The binder covers a mostly helical surface of a DUF3310 domain-containing protein from Mycolicibacter, where exposed aromatic side chains lie beside a run of lysines and arginines. It is a helical minibinder of 93 residues that meets this surface with its second and third helices. None of these designs has been made or assayed, so all structures and binding effects are predictions.

Target sequence: MSADMVNHPPHYGSHPSGIECIEITELCSFTLGNAIKYIWRAWDKGNLDEDLDKARWYLRRTAANGCASAPPFKAQQLLITAVTSDGNGRRAGLLSLIRIGRPLAASDLITDMIGNDR

Starting binder sequence: MKEKIIKLINDALEGKLTLEEVNDKFHDLYVEATENGEEKFAELVAAAQSQGNRVQGYQDRLGESGEVQEKKFKKELKIFLEELKKVKEKVSQ

Structure prediction before any mutation:
Amino acid sequence: MSADMVNHPPHYGSHPSGIECIEITELCSFTLGNAIKYIWRAWDKGNLDEDLDKARWYLRRTAANGCASAPPFKAQQLLITAVTSDGNGRRAGLLSLIRIGRPLAASDLITDMIGNDR
Amino acid sequence: MKEKIIKLINDALEGKLTLEEVNDKFHDLYVEATENGEEKFAELVAAAQSQGNRVQGYQDRLGESGEVQEKKFKKELKIFLEELKKVKEKVSQ
Repeated sequence: MSADMVNHPPHYGSHPSGIECIEITELCSFTLGNAIKYIWRAWDKGNLDEDLDKARWYLRRTAANGCASAPPFKAQQLLITAVTSDGNGRRAGLLSLIRIGRPLAASDLITDMIGNDR
Repeated sequence: MKEKIIKLINDALEGKLTLEEVNDKFHDLYVEATENGEEKFAELVAAAQSQGNRVQGYQDRLGESGEVQEKKFKKELKIFLEELKKVKEKVSQ
């Protein structure tokens, strides 16, 4: 555990899979990796909409760079494990779309998740 | 852009910001540089944030104290400051 847990409790520890976010994101492009990072941590605190908004920006940027392809194969394998272990269906859904190379679909899904009153 | 990046790095080196605060502020600068078409500055900010992400992401796995991680991050920031200086000199001449 980090030495700063007392002053600023961690918003995300290990994922239920045991995989650390960095193990996936360091295999990815900068923009796709950051999208995954912000999705990974988004449900840990009351910063959900802010983190999802950042992730959406990076997903759109990834698509604009022509990186509509799936993440590298090793990252895809780690994402399958993370998704199948995740009890958070919305996070798993976003990560699943990223795994299959659909960053714009993930971006659109985020838009449906944030900013909606009903 | 260049002055905003230098200011942020200096604030981090002086201990005015945590690693998480610096990395979140690098996000803001990356968005700004990208939207302004300032590709070289966007690349530098992305490289700096990538190092911050690595330092922060491996902290819990390695069991290192936050103080040790902060020192590692500051070392990387000094390197990026020198790289930023070179970009300014090349463009200015």

Each candidate is compared with its parent, the best design up to that point.

The first candidate carries N23M, Q49I, Q56E and R61K. Binder N23 and Q56 have no steady contacts, Q49 lies against target F30 and hydrogen-bonds to N34, and binder R61 pairs with target E23. On this prediction, the substitutions would make binding stronger, and the candidate becomes the parent. E56 forms a salt bridge with target K37, I49 keeps the F30 contact, M23 grazes K37 and Y38, and K61 only brushes E23. The new ion pair and a hydrocarbon side chain against F30 plausibly outweigh the lost polar contacts.

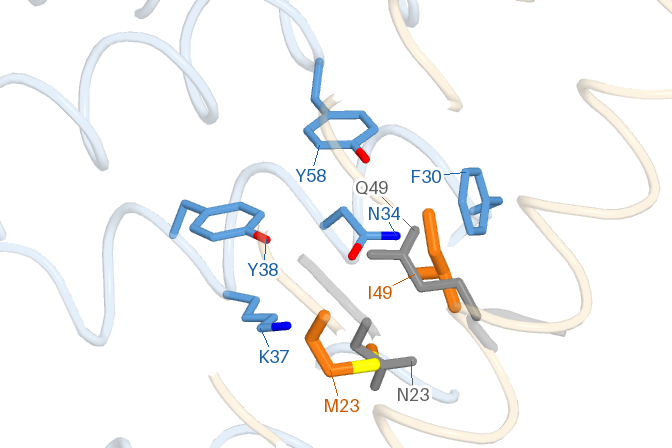
Q49I and N23M near target F30, N34, K37 and Y38, with old side chains in gray, new ones in orange and target residues in blue. Dashes in these pictures mark polar contacts in a single prediction; the discussion ignores those that don't recur across predictions.

The next combines E35K, A46I, R54E and E56V. Binder E35 hydrogen-bonds to target W57, A46 rests on F30, and R54 and E56 pair with target E26 and K37. The computed verdict is strongly destabilizing for binding, and the parent stays. No reliable pose emerges, so the new contacts are unknown. Removing both salt bridges while placing an acid opposite E26 is a likely cause.

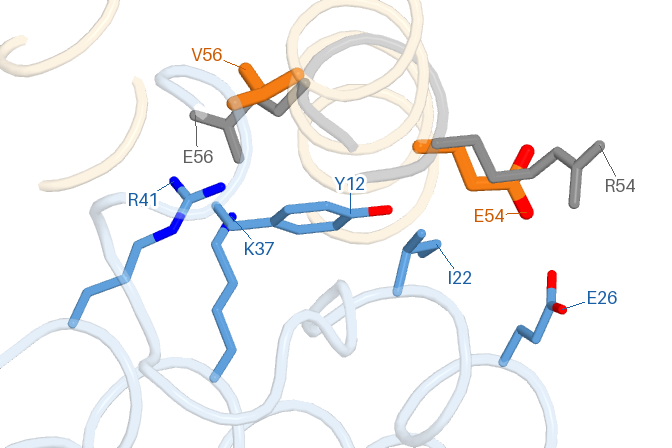
E56V and R54E with target I22, E26, K37 and R41.

E20L, V31Y, S50Q and E56R alter both helices. Binder E20 pairs with target R41 and K45, V31 touches W57, S50 grazes F30, and E56 pairs with K37. This variant is predicted to bind much worse and is dropped. Y31 and Q50 lie against W57 and F30, but L20 hardly reaches R41, R56 has no stable partner, and binder E35 loses its hydrogen bond. Withdrawing acids from a basic patch probably costs more than the packing returns.

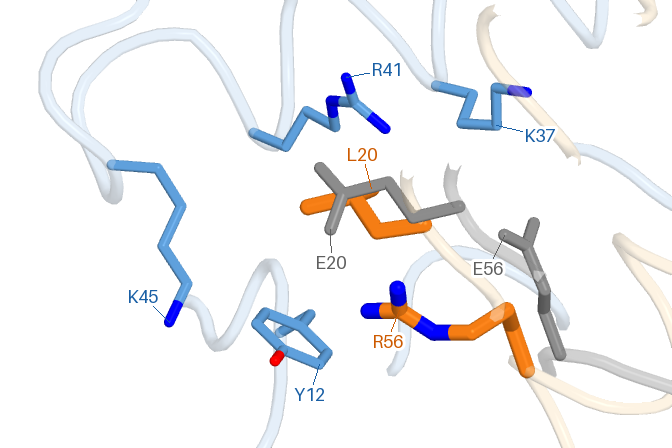
E56R and E20L with target K37, R41 and K45.

Another candidate brings M23R, Y30F, E35K and I49N. Binder M23 skims target K37 and Y38, Y30 sits against F30, W57 and Y58, E35 bonds to W57, and I49 touches F30. By the prediction, these would weaken binding greatly, and none is kept. The pose is again too uncertain to read. Both candidates with E35K end this way, perhaps because lysine cannot accept the tryptophan's hydrogen bond, but each has other changes.

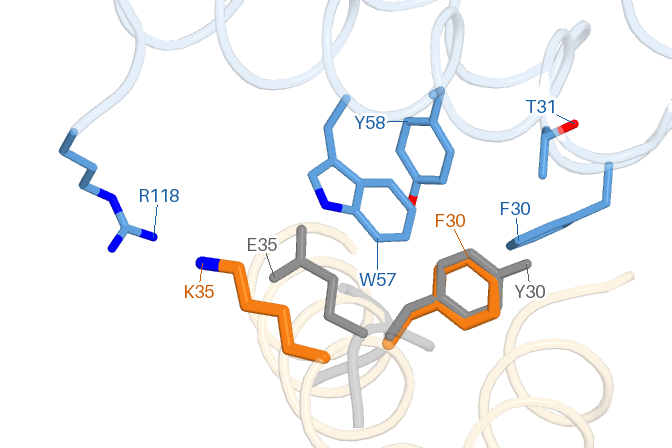
Y30F and E35K with target F30, T31, W57 and Y58.

S50T and K86I follow. Binder S50 only brushes target F30, and K86, in the fourth helix, has no steady contact. The pair is predicted to stabilize binding and enters the parent. Neither position gains a contact, but the pose shifts: E56 now also pairs with target R41, and K61 meets target E20. Binder D24 loses R41, and binder Y58 loses its hydrogen bond to target E26. The local contacts do not explain the gain.

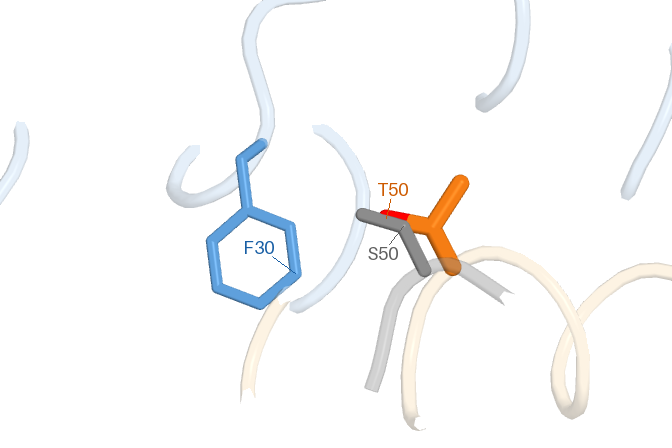
S50T beside target F30.

Y30F, T34W and E56Y each introduce an aromatic side chain. Binder Y30 lies against target F30, W57 and Y58, T34 against W57 and R61, and E56 bridges K37 and R41. The variant is expected to bind far worse and is set aside. In a shifted pose, the new residues at 30 and 34 keep their predecessors' partners and D24 regains R41, but Y56 has no lasting contact. Losing the carboxylate at 56 is the most visible cost.

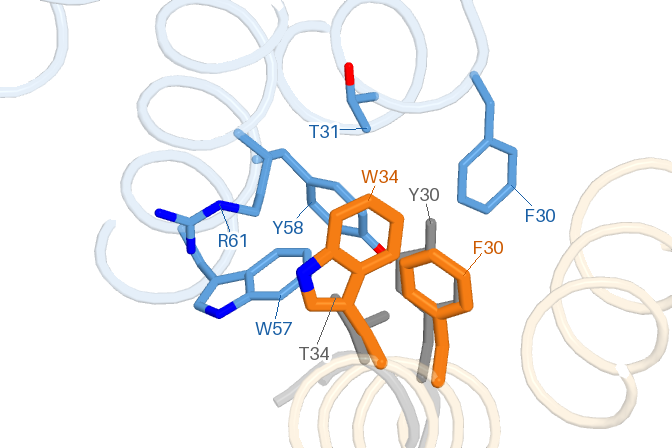
Y30F and T34W with target F30, W57, Y58 and R61.

Y30F next appears with I49L, E56D and G57Y. Binder Y30 contacts the same aromatic cluster, I49 touches target F30, E56 holds K37 and R41, and G57 scarcely reaches I22. On this prediction, binding would be much weaker, so the parent stands. The pose moves, with packing retained at 30 and 49 and binder Y57 settling on I22, yet D56 forms no salt bridge. Aspartate is one methylene shorter than glutamate, which suggests that reach matters as well as charge.

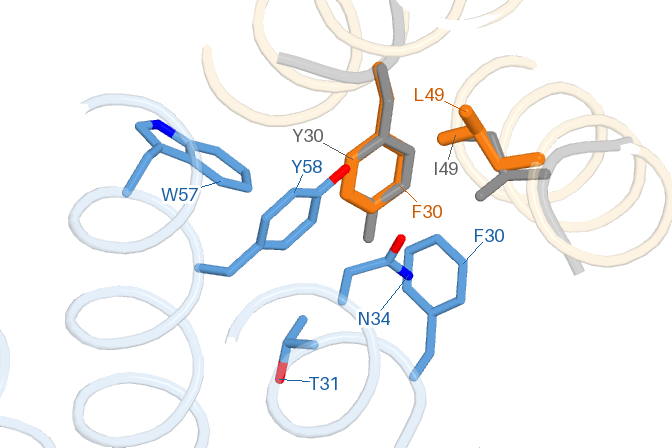
Y30F and I49L with target F30, N34, W57 and Y58.

In the candidate with M23Q, V31D, Q59V and E64S, the outgoing M23 grazes target K37 and Y38, V31 touches W57, Q59 has no steady partner, and E64 skims G13 and S14. The modelled effect is severely destabilizing, and it is discarded. Q23 remains marginal, S64 loses contact, D31 hydrogen-bonds to W57, and V59 and binder F73 reach target P9 and V6. However, binder D24 loses its salt bridge to target K54. That loss, or the cost of stripping water from an acid beside W57, may be responsible.

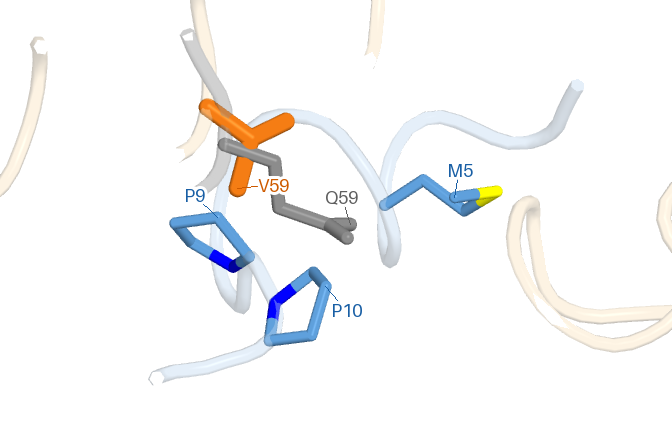
Q59V with target M5, P9 and P10.

A46I, T50I and Q59Y enlarge three side chains of the third helix. Binder A46 rests on target F30, T50 brushes it, and Q59 lacks a regular contact. This variant is predicted to bind worse and is not retained. Both isoleucines press on F30 and Y59 meets target P9 and P10, while the pose shifts. Extra bulk around F30 may displace the helix, although the contacts themselves show no defect.

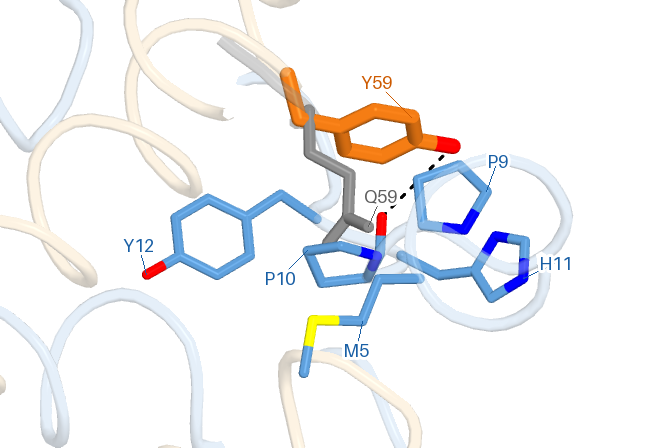
Q59Y with target P9, P10, H11 and Y12.

The next candidate carries H27F, G57H and G63A. Binder H27 lies against target K54 and Y58 and hydrogen-bonds to the latter, G57 grazes I22, and G63 has no steady contact. The prediction is that these would strengthen binding, and all pass into the parent. In an adjusted pose, F27 gives up the hydrogen bond but adds target W57, H57 covers target E20 and I22, A63 touches P10, and binder R54 gains I22. Fuller packing probably helps, as may replacing glycines, which favor helices poorly. No single substitution can be credited.

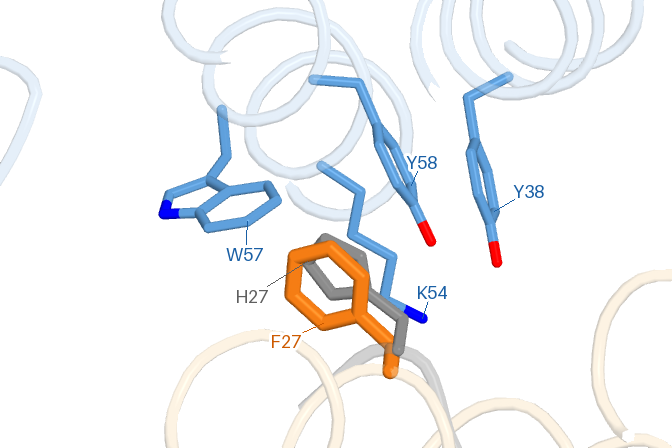
H27F with target Y38, K54, W57 and Y58.

E20Y, F27Y and Y30I fall along the second helix. Binder E20 now only skims target N47, F27 contacts K54, W57 and Y58, and Y30 contacts F30, W57 and Y58. The computed verdict is destabilizing, leaving the parent in place. The pose shifts, Y20 grazes R41 and Y27 keeps the same partners, but I30 no longer reaches target Y58. A shorter, branched side chain probably spans the cluster less well than a ring.

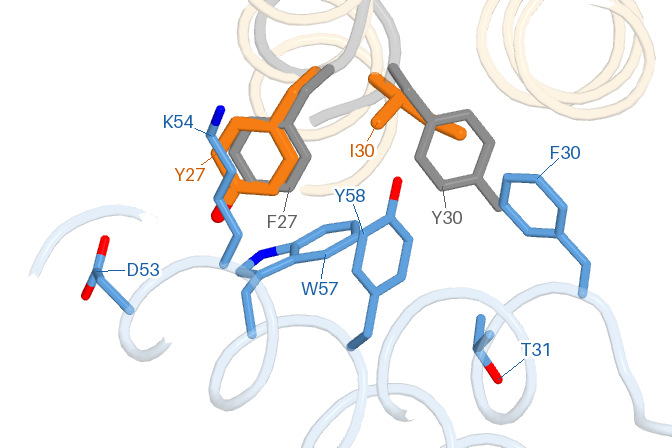
F27Y and Y30I with target F30, K54, W57 and Y58.

G15N, M23D, I49V and E56W come next. Binder G15, in a loop, has no stable contact, M23 brushes target K37, I49 touches F30, and E56 pairs with K37 and R41. The variant is expected to bind worse and is rejected. N15 reaches target D4 and the M5 backbone, D23 pairs with K37 and hydrogen-bonds to Y38, V49 stays on F30, and W56 lies against Y12 and R41. These contacts seem not to repay the loss of E56, though D23 may soften it by taking over K37.

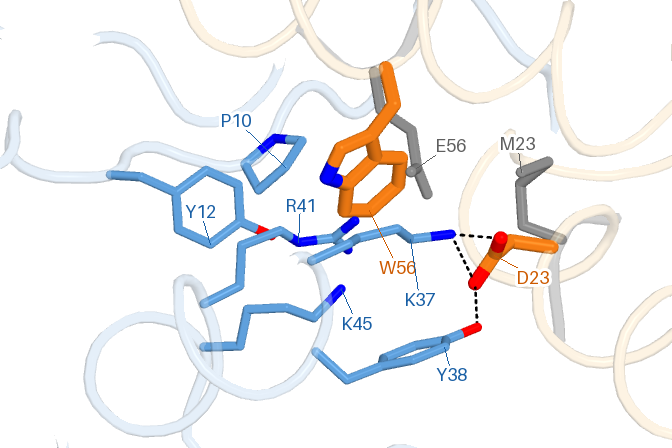
E56W and M23D with target Y12, K37, Y38 and R41.

G15A and E64D are small changes, at a binder glycine with no steady partner and a glutamate that just reaches target S14. On this prediction, they would leave binding about the same, and the parent is kept. Neither new residue contacts the target consistently, which fits their position at the edge of the interface.

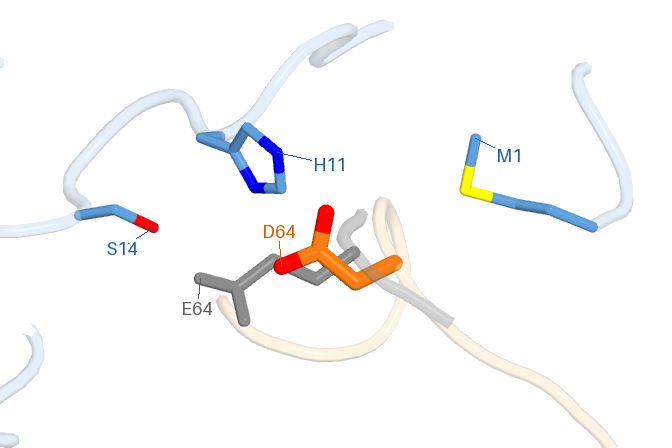
E64D near target M1, H11 and S14, with the old binder laid onto the new pose.

E14P and F27R replace a first-helix glutamate with no regular contact and the ring lying against target K54, W57 and Y58. The pair is predicted to be strongly destabilizing and is not adopted. P14 grazes target S2, while R27 turns to N34 and Y38, makes a backbone hydrogen bond with Y58, and brings its positive charge near R41. Binder D24 loses K54, and N53 loses its hydrogen bonds to N34 and K37. The arginine appears to disrupt the core contacts, although proline may also strain its helix.

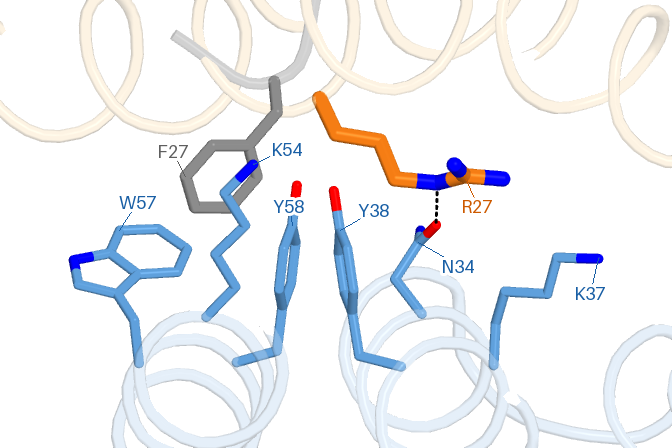
F27R with target N34, K37, Y38, K54, W57 and Y58.

Another candidate joins A46R, I49M, F73W and L77Y. Binder A46 and I49 both touch target F30, whereas F73 and L77 have no steady target contact. It is predicted to bind worse and is passed over. R46 and M49 still meet F30, and W73 and Y77 gain nothing. The contacts leave the decline unexplained, though crowding at F30 or within the binder is possible.

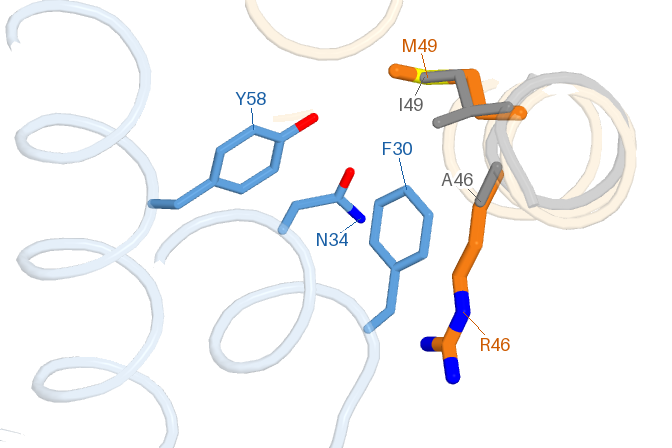
I49M and A46R with target F30, N34 and Y58.

M23N and F27H restore starting residues, alongside H57Y and E64Q. Binder M23 grazes target K37, F27 contacts K54, W57 and Y58, H57 covers target E20 and I22, and E64 skims S14. By the prediction, binding would be far weaker, so the parent remains. N23 and Q64 lose contact, binder Y57 keeps the histidine's partners, and D24 regains R41. H27 recovers its hydrogen bond to target Y58 but loses W57, suggesting that ring packing is worth more here than the polar bond.

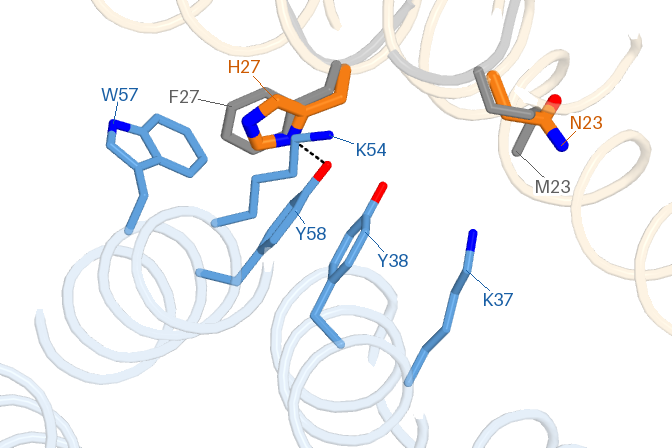
F27H and M23N with target K37, Y38, K54, W57 and Y58.

The best design is therefore the candidate that introduced H27F, G57H and G63A, which inherits N23M, Q49I, Q56E, R61K, S50T and K86I. It is predicted to bind far better than the starting design, with a confidently modelled interface.

Final binder sequence: MKEKIIKLINDALEGKLTLEEVMDKFFDLYVEATENGEEKFAELVAAAITQGNRVEHYQDKLAESGEVQEKKFKKELKIFLEELKIVKEKVSQ

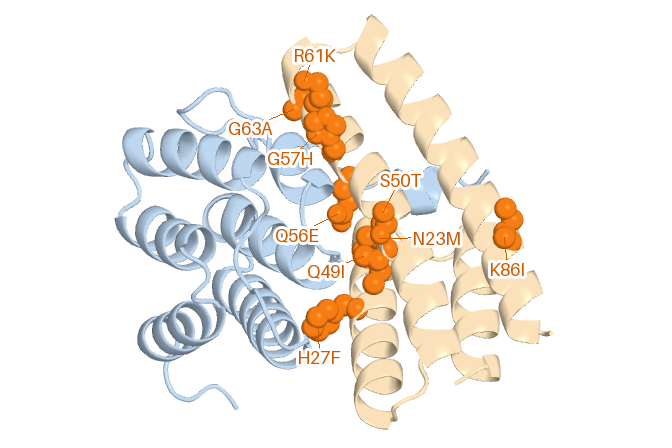
The final complex, with the target in pale blue, the binder in pale orange and side chains that differ from the start as orange spheres.

The predictions favor a binder that covers target F30, W57 and Y58 with phenylalanine at 27 and tyrosine at 30, supported by compact V31, T34, A46 and I49. Around this core they favor matched polar groups: binder E56 reaching target K37 and R41, D24 and D60 pairing with target K54 and K45, and R54 and K61 pairing with target E26 and E20. Binder E35 hydrogen-bonds to target W57, and N53 to N34 and K37, while H57 and A63 extend the packing to I22 and P10.

They disfavor any tested replacement of binder E56 or Y30, positive charge facing target K37 and R41, lysine at 35, and larger side chains at 46. Because every candidate changes several positions, these preferences are inferences. Across them, added peripheral contacts do not appear to compensate for disturbing the aromatic packing or the salt bridges beside it.